# A minibinder against acyl-CoA thioesterase

The starting design is a 67-residue minibinder that lays its third strand alongside a strand of the target, acyl-CoA thioesterase, while its two helices reach a neighbouring helical surface. All structures and binding outcomes here are computed predictions, not laboratory measurements.

Target sequence: MYWEDPPKDREAAVRTLAMPKDTNGLGDIFGGWIMSHADVAGAILAYRRAAGRVVTVAVNDVKFLRPVFVGDVVSFYCDVAKVGNSSITVEITIFSERNDGGVARHVRVATASITYVHIDLDGRPRPVPQGEDQKRPRKDPDGRPS

Starting binder sequence: MLRFSFNVKAPSGLKITARFVLDDDGTLSFSIEFEPGLTLDEVLAALKASVKRRGFEKEEPLKNFFG

Here is the predicted structure of the unmutated complex.
């Protein structure tokens, strides 16, 4: 059993309850459900960072570590990891909270990296507004962490 | 360790590339890239259909992921 507390220095971008309707009826929550919520969670940060419309273009380096069960409260914690010219990559860490008999415990169930692109009304890429996460002197000297 | 690669087209004709890795410890990891114009839901639906056609839906981690 690998109990792990979520980050305490920020709120989850998404928190939701895993419901019976989100399973095949056998008790396990589908990975597609998790990915759909992760996409929404990451898009919230990406939309804010781009100050505009974003679309998902890649789901990178996802790891499913542990199952999610009906009744879990699932929380999605997000950080902007990288900002390119028109792209924003968000790292997402996903936790289940289980409260059986009054004892709350947490496990990390998945990690994901999702890349979004800022777009105009015609769906063409647009530059992301310049920020410190693009032009930081390095140890990592470009708009991409290393 | 098991690796599964998918090069599929959505009904729109737009291309999807996915790679799944099942590690010996049971960890499922993956990456998916797709042409602009697809939503993630459309991508996952196309991949689910391909997993079923190739007979991989019975692998426990893929079953848990796609249902």
């Amino acid at each position: 059993m690998y109990w792990e507390d979520p980050p305490k220095d920020r709120e989850a971008a998404v928190r939701t309850l895993a419901m019976p309707k989100d399973t095949n009826g056998l008790g396990d929550i589908f990975g597609g459900w998790i990915m759909s919520h992760a996409d929404v969670a990451g898009a919230i940060l990406a939309y804010r960072r781009a100050a505009g419309r974003v679309v998902t273009v890649a789901v990178n380096d996802v790891k499913f570590l542990r199952p999610v069960f009906v009744g879990d409260v699932v929380s999605f914690y997000c950080d902007v990891a990288k900002v390119g010219n028109s792209s924003i990559t968000v790292e997402i860490t996903i936790f289940s909270e289980r409260n059986d008999g009054g004892v709350a415990r947490h496990v990390r169930v998945a990690t994901a990296s999702i890349t979004y692109v800022h777009i105009d009304l015609d769906g063409r890429p647009r530059p992301v507004p310049q920020g410190e996460d693009q032009k930081r002197p390095r140890k990592d000297p470009d708009g991409r962490p290393s | 360790m098991l690796r599964f690669s998918f090069n599929v087209k959505a009904p729109s004709g737009l291309k999807i590339t996915a790679r799944f890795v099942l590690d010996d410890d049971g960890t499922l990891s993956f990456s998916i890239e797709f042409e602009p114009g697809l939503t993630l839901d459309e991508v996952l639906a196309a991949l689910k259909a391909s997993v079923k056609r190739r007979g991989f839906e019975k692998e426990e981690p893929l079953k848990n992921f796609f249902g």

Binder Leu28, Phe30 and Ile32 make backbone hydrogen bonds along the target stretch from Val59 to Phe64, and binder Phe34 rests against target Thr56 and Val57. Binder Phe30, Leu40 and Phe65 gather around target Met35.

## The pairing strand and the first helix

Phe34Ser, in binder strand 3, scores below the starting design. The phenylalanine ring covers target Thr56 and Val57, whereas with serine the binder cannot be placed reliably. Lost nonpolar contact is a plausible cause, though there are no dependable new contacts to check.

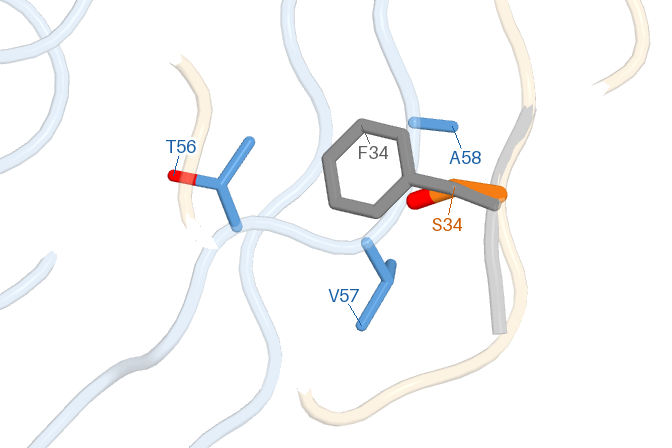
Phe34Ser beside target Thr56, Val57 and Ala58, with the old side chain gray, the new one orange and target residues blue. These views use one predicted model apiece and draw its polar contacts as dashes; the text goes by what most predictions agree on, which may be fewer bonds.

Thr27Ile, toward the other end of that strand, comes out ahead in the prediction and becomes the current lead. Both side chains only graze target Phe64 and Leu65. Isoleucine may suit these nonpolar neighbours better, but the contacts show no clear difference.

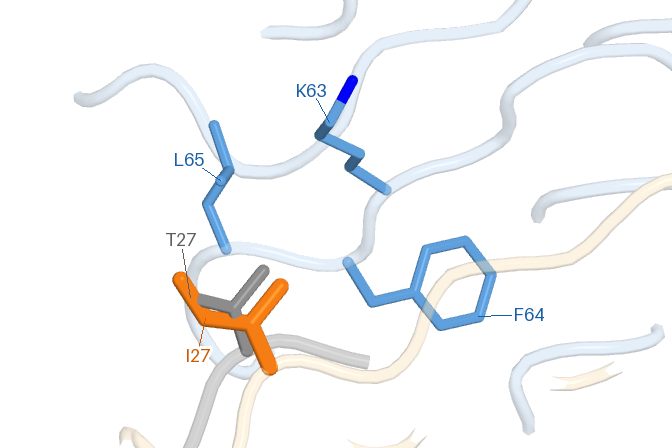
Thr27Ile near target Lys63, Phe64 and Leu65.

Phe34Ile is predicted to bind more weakly than the current lead. Isoleucine keeps the backbone hydrogen bond and side-chain contact with target Val57 but no longer reaches Thr56, and two binder neighbours lose hydrogen bonds to target Asp61. Nonpolar character alone seems insufficient without the reach of a ring.

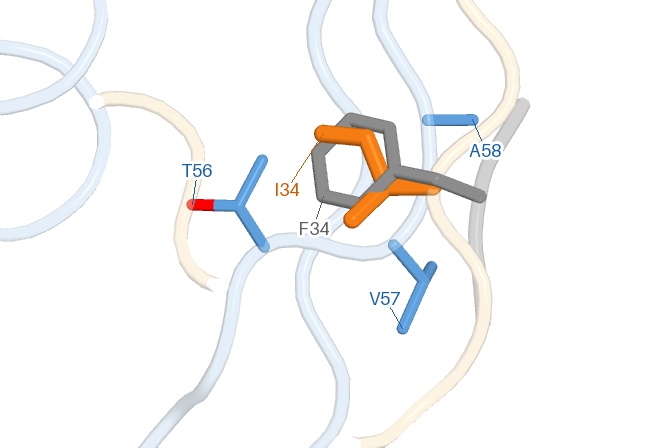
Phe34Ile with target Thr56, Val57 and Ala58.

In binder helix 1, Leu44Tyr scores below the current lead. Leucine brushes target Gly32 and Met35; tyrosine presses against Gly32, while binder Asn64 loses its hydrogen bond to target Asn24. The larger ring may nudge helix 2 out of position.

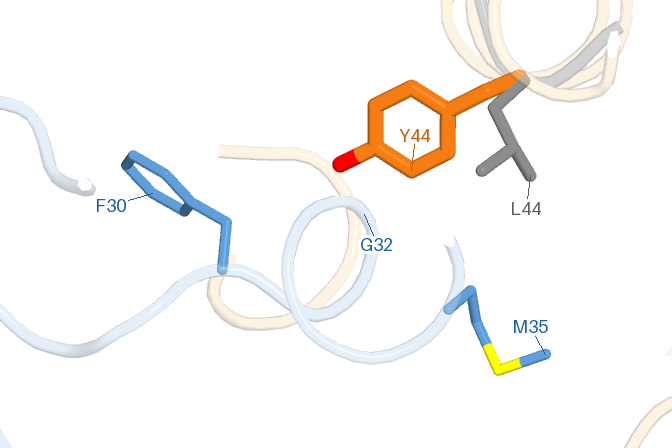
Leu44Tyr near target Phe30, Gly32 and Met35.

Ser31Asp, in the middle of strand 3, is predicted to bind more tightly and is carried forward. Aspartate keeps serine's hydrogen bond to the backbone of target Asp61 and adds one to target Asn60. Binder Phe30 and Ile32 also settle against target Val59, and binder Ile27 against target Leu65. These gains appear to outweigh the nearby negative charge of target Asp61.

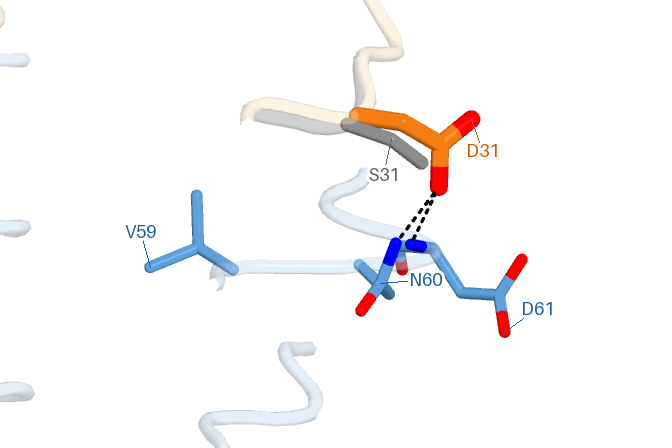
Ser31Asp opposite target Val59, Asn60 and Asp61.

## The loop after strand 3, and strand 1

The loop change Pro36Ile scores above the current lead and is kept. Proline touches target Val57, whereas isoleucine meets target Val55 and Pro125. Its branched hydrocarbon side chain probably makes better use of this nonpolar patch beyond the paired strands.

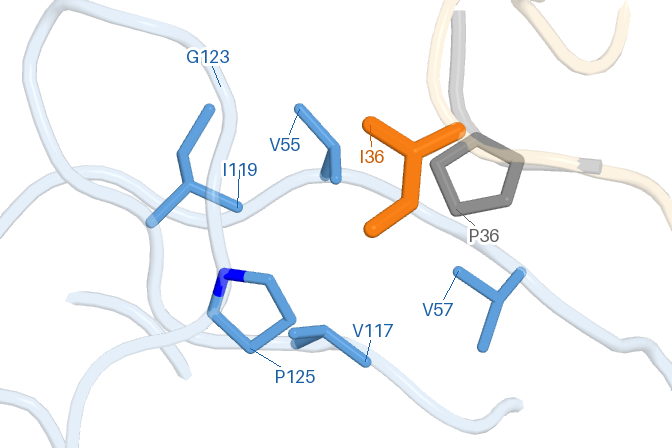
Pro36Ile among target Val55, Val57, Val117 and Pro125.

Asn7Asp, in binder strand 1, comes out about level in the prediction and is not kept. Neither residue has a consistent contact with the target, so the added charge presumably has little to act on.

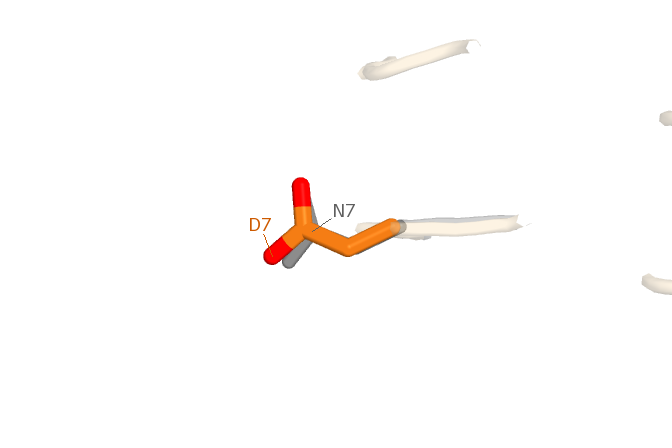
Asn7Asp, with no target residue near enough to draw.

## Around target Met35 and the adjoining strand

Leu28Met, in strand 3, comes out behind in the prediction. The backbone hydrogen bond with target Phe64 survives, but binder Phe30 and Ile32 leave target Val59, and binder Glu33 loses a hydrogen bond to target Asn60. The effect looks indirect, perhaps a shift in how the strand sits.

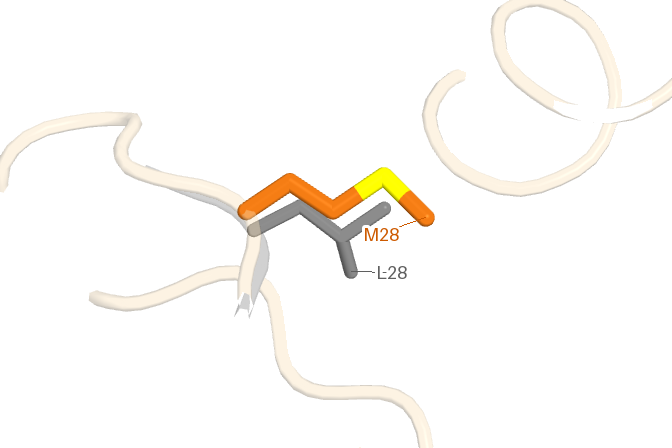
Leu28Met, with no target residue within drawing range.

With Leu40Trp, in helix 1, the binder is predicted to bind far more weakly. Leucine fits among target Met35, Asp39 and Val59, and tryptophan retains only Val59. Binder Asp41 also loses its hydrogen bond to target Ser36, suggesting that the bulky ring displaces the helix.

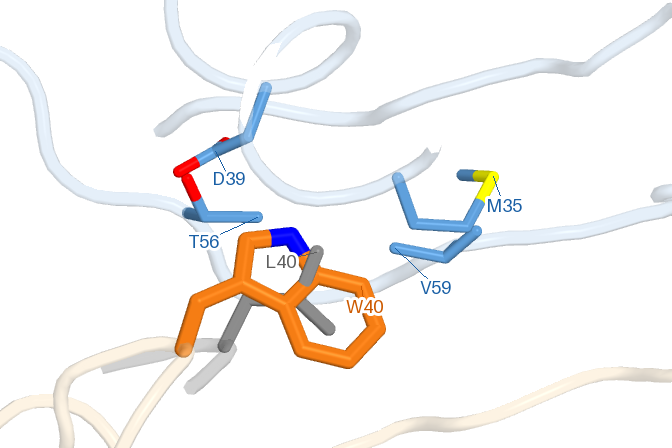
Leu40Trp with target Met35, Asp39, Thr56 and Val59.

Back on strand 3, Asp31Leu scores far below the current lead. Leucine lies against target Asn60 but cannot replace aspartate's hydrogen bonds to that residue and the backbone of target Asp61. Links from binder Ile32 to target Val59 and from binder Glu33 to target Asn60 also disappear. Covering polar groups without bonding to them is probably costly.

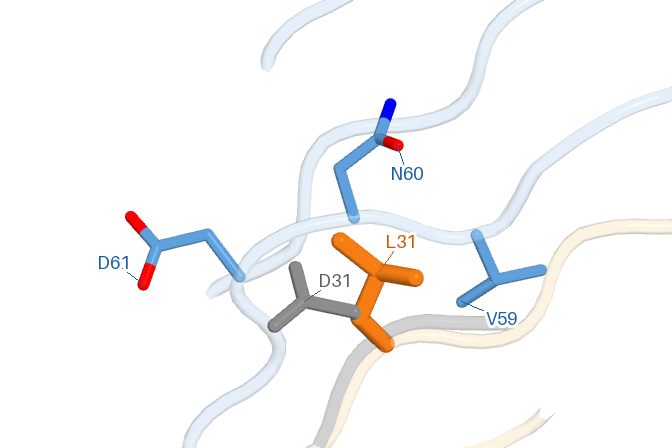
Asp31Leu opposite target Val59, Asn60 and Asp61.

Asp31Ile comes out far behind in the prediction. Isoleucine also touches target Asn60 and gives up the same hydrogen bonds. Its branched shape generally suits strands, so the result points to a need for polar chemistry here.

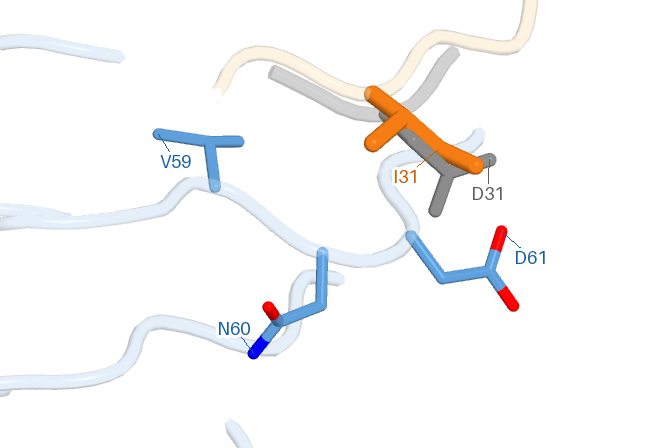
Asp31Ile beside target Val59, Asn60 and Asp61.

Phe30Val, one position earlier, is predicted to bind more tightly and joins the current lead. Valine keeps the backbone bonds to target Asp61 and Val62 and still touches target Met35 and Phe64, giving up the ring's contacts with Val59 and Val62. Binder Leu28, Ile32 and Phe65 gain contacts with target Phe64, Met35 and Gly32, respectively, although some other strand contacts lapse. The smaller side chain may let its neighbours sit closer.

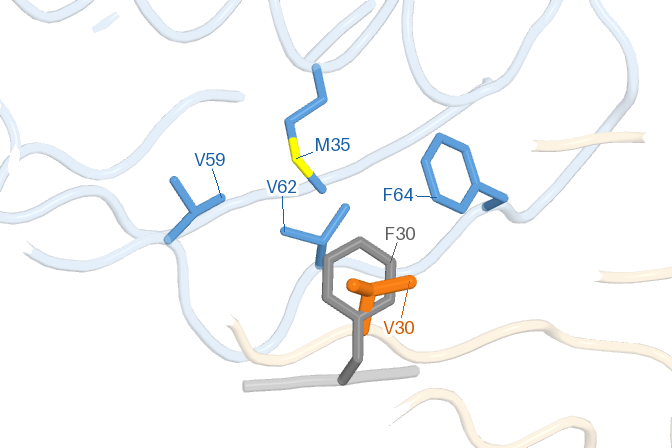
Phe30Val among target Met35, Val59, Val62 and Phe64.

In the next step, Leu40Ala scores far below the current lead. Alanine only skims target Asp39 and loses leucine's hold on target Met35 and Val59. Binder Leu44 now reaches target Met35, but binder Val30 loses it. Together with the tryptophan result, this suggests that the site needs a medium-sized side chain.

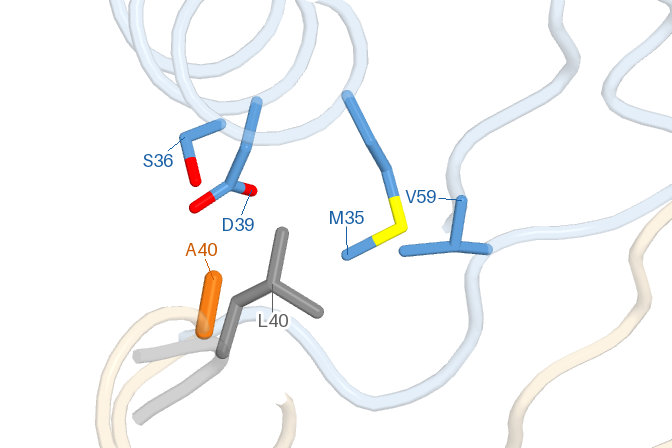
Leu40Ala near target Met35, Ser36, Asp39 and Val59.

Ile32Trp, in strand 3, is predicted to bind far more weakly. Tryptophan preserves the contact with target Met35 and the backbone bond with target Val59. However, binder Asp31 loses its hydrogen bonds to target Asn60 and Asp61, and binder Leu40 leaves target Val59. The ring probably crowds its neighbours.

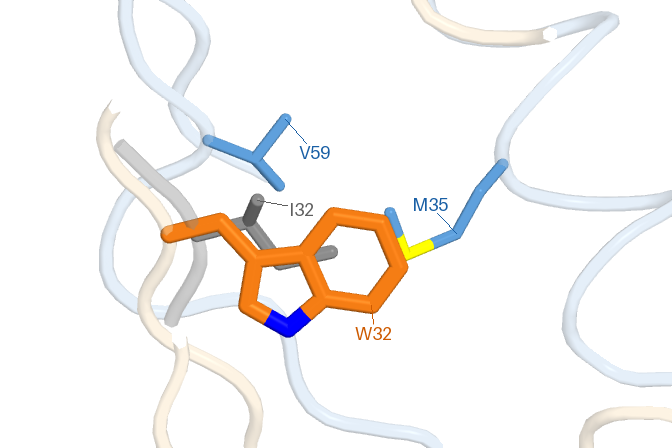
Ile32Trp beside target Met35 and Val59.

## The binder helices and the flanks of the paired strand

Ala49Asp, in helix 1, scores about the same as the current lead and is left out. Neither side chain engages the target steadily, which likely explains the tolerance.

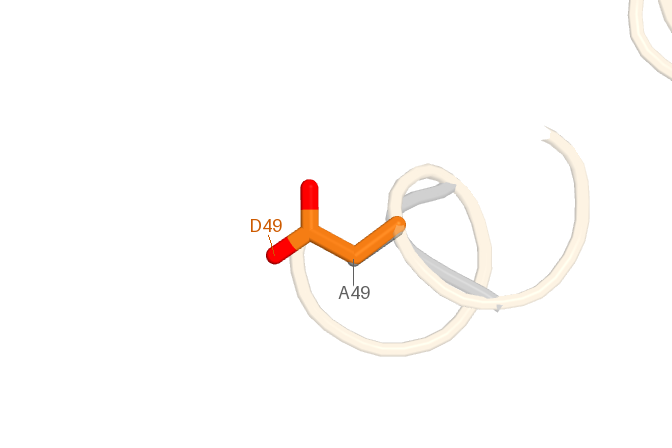
Ala49Asp, with no target residue close enough to show.

Phe34Trp comes out roughly even in the prediction, so phenylalanine stays. Tryptophan keeps the contacts with target Thr56 and Val57, extends to Ala58 and Val59, and adds a hydrogen bond to the Thr56 backbone. Meanwhile binder Ile36 loses target Val55 and binder Leu40 loses target Val59, which may cancel the local gains.

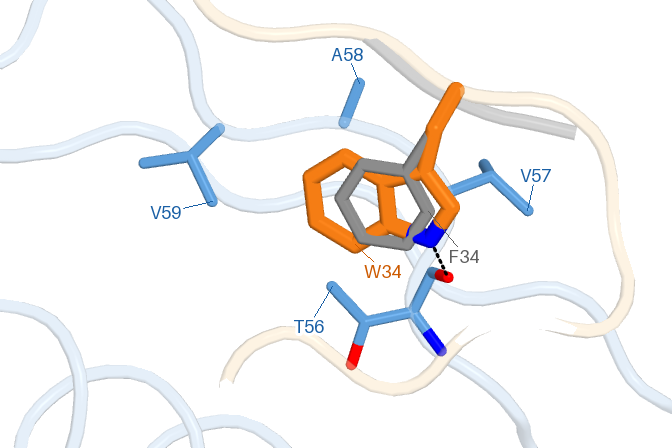
Phe34Trp along target Thr56, Val57, Ala58 and Val59.

Val30Lys falls far behind in the prediction. Lysine keeps the local backbone pairing and touches target Val62 and Phe64, but loses target Met35. Binder Leu28 parts from target Phe64, backbone bond included, and binder Ile27 shifts from target Leu65 to Lys63. A charge in this nonpolar cluster plausibly loosens that end of the strand.

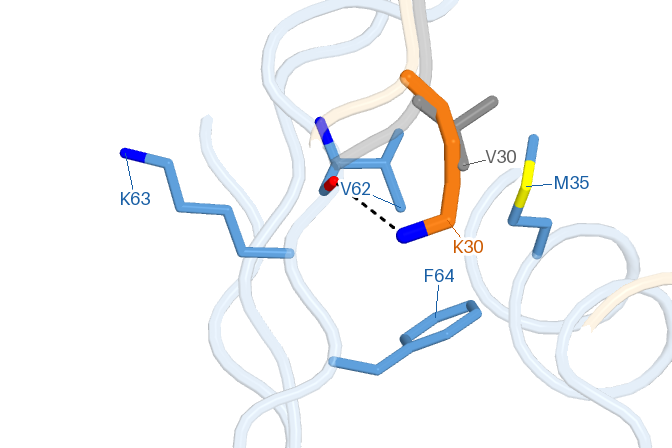
Val30Lys with target Met35, Val62, Lys63 and Phe64.

Phe65Ala, in helix 2, is predicted to bind more weakly. Backbone bonds to target Gly31 and Gly32 persist, but the ring's contacts with those glycines and with target Met35 and Phe64 vanish. Binder Val30 and Ile32 also lose target Met35. New contacts from binder Leu44 to target Gly32 and Met35 apparently do not compensate.

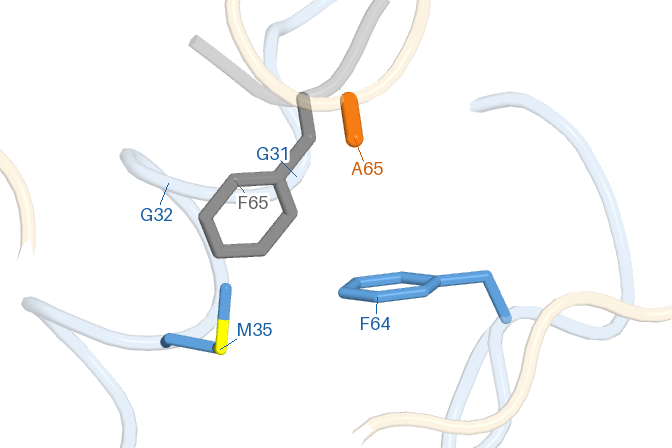
Phe65Ala near target Gly31, Gly32, Met35 and Phe64.

## The whole interface

The best design of the series is Thr27Ile + Phe30Val + Ser31Asp + Pro36Ile, which is predicted to bind far more tightly than the starting design, with a confidently modelled interface.

Final binder sequence: MLRFSFNVKAPSGLKITARFVLDDDGILSVDIEFEIGLTLDEVLAALKASVKRRGFEKEEPLKNFFG

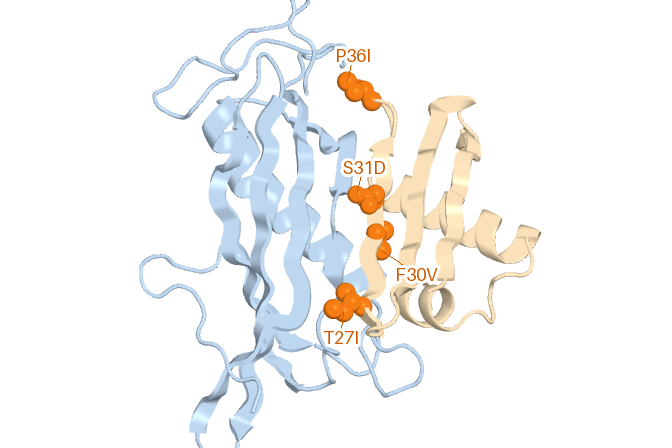
The final complex, with the target pale blue, the binder pale orange and side chains that differ from the start as orange spheres.

The predictions favor a binder strand paired with the target backbone from Val57 to Phe64, backed by a nonpolar cluster around target Met35. On the binder, that cluster does best with compact valine at 30, isoleucine at 32, leucine at 28 and 40, and phenylalanine at 65. Binder position 31 favors a hydrogen-bond acceptor such as aspartate, facing target Asn60 and the Asp61 backbone. On the binder's flanks, the predictions favor an aromatic ring at 34 and isoleucine at 27 and 36.

They argue against tryptophan at binder positions 32 and 40, alanine at 40 and 65, lysine at 30, and nonpolar side chains at 31. Serine or isoleucine at 34, methionine at 28 and tyrosine at 44 are also disfavored. Across the interface, a side chain is best judged by its neighbours' predicted contacts as well as its own.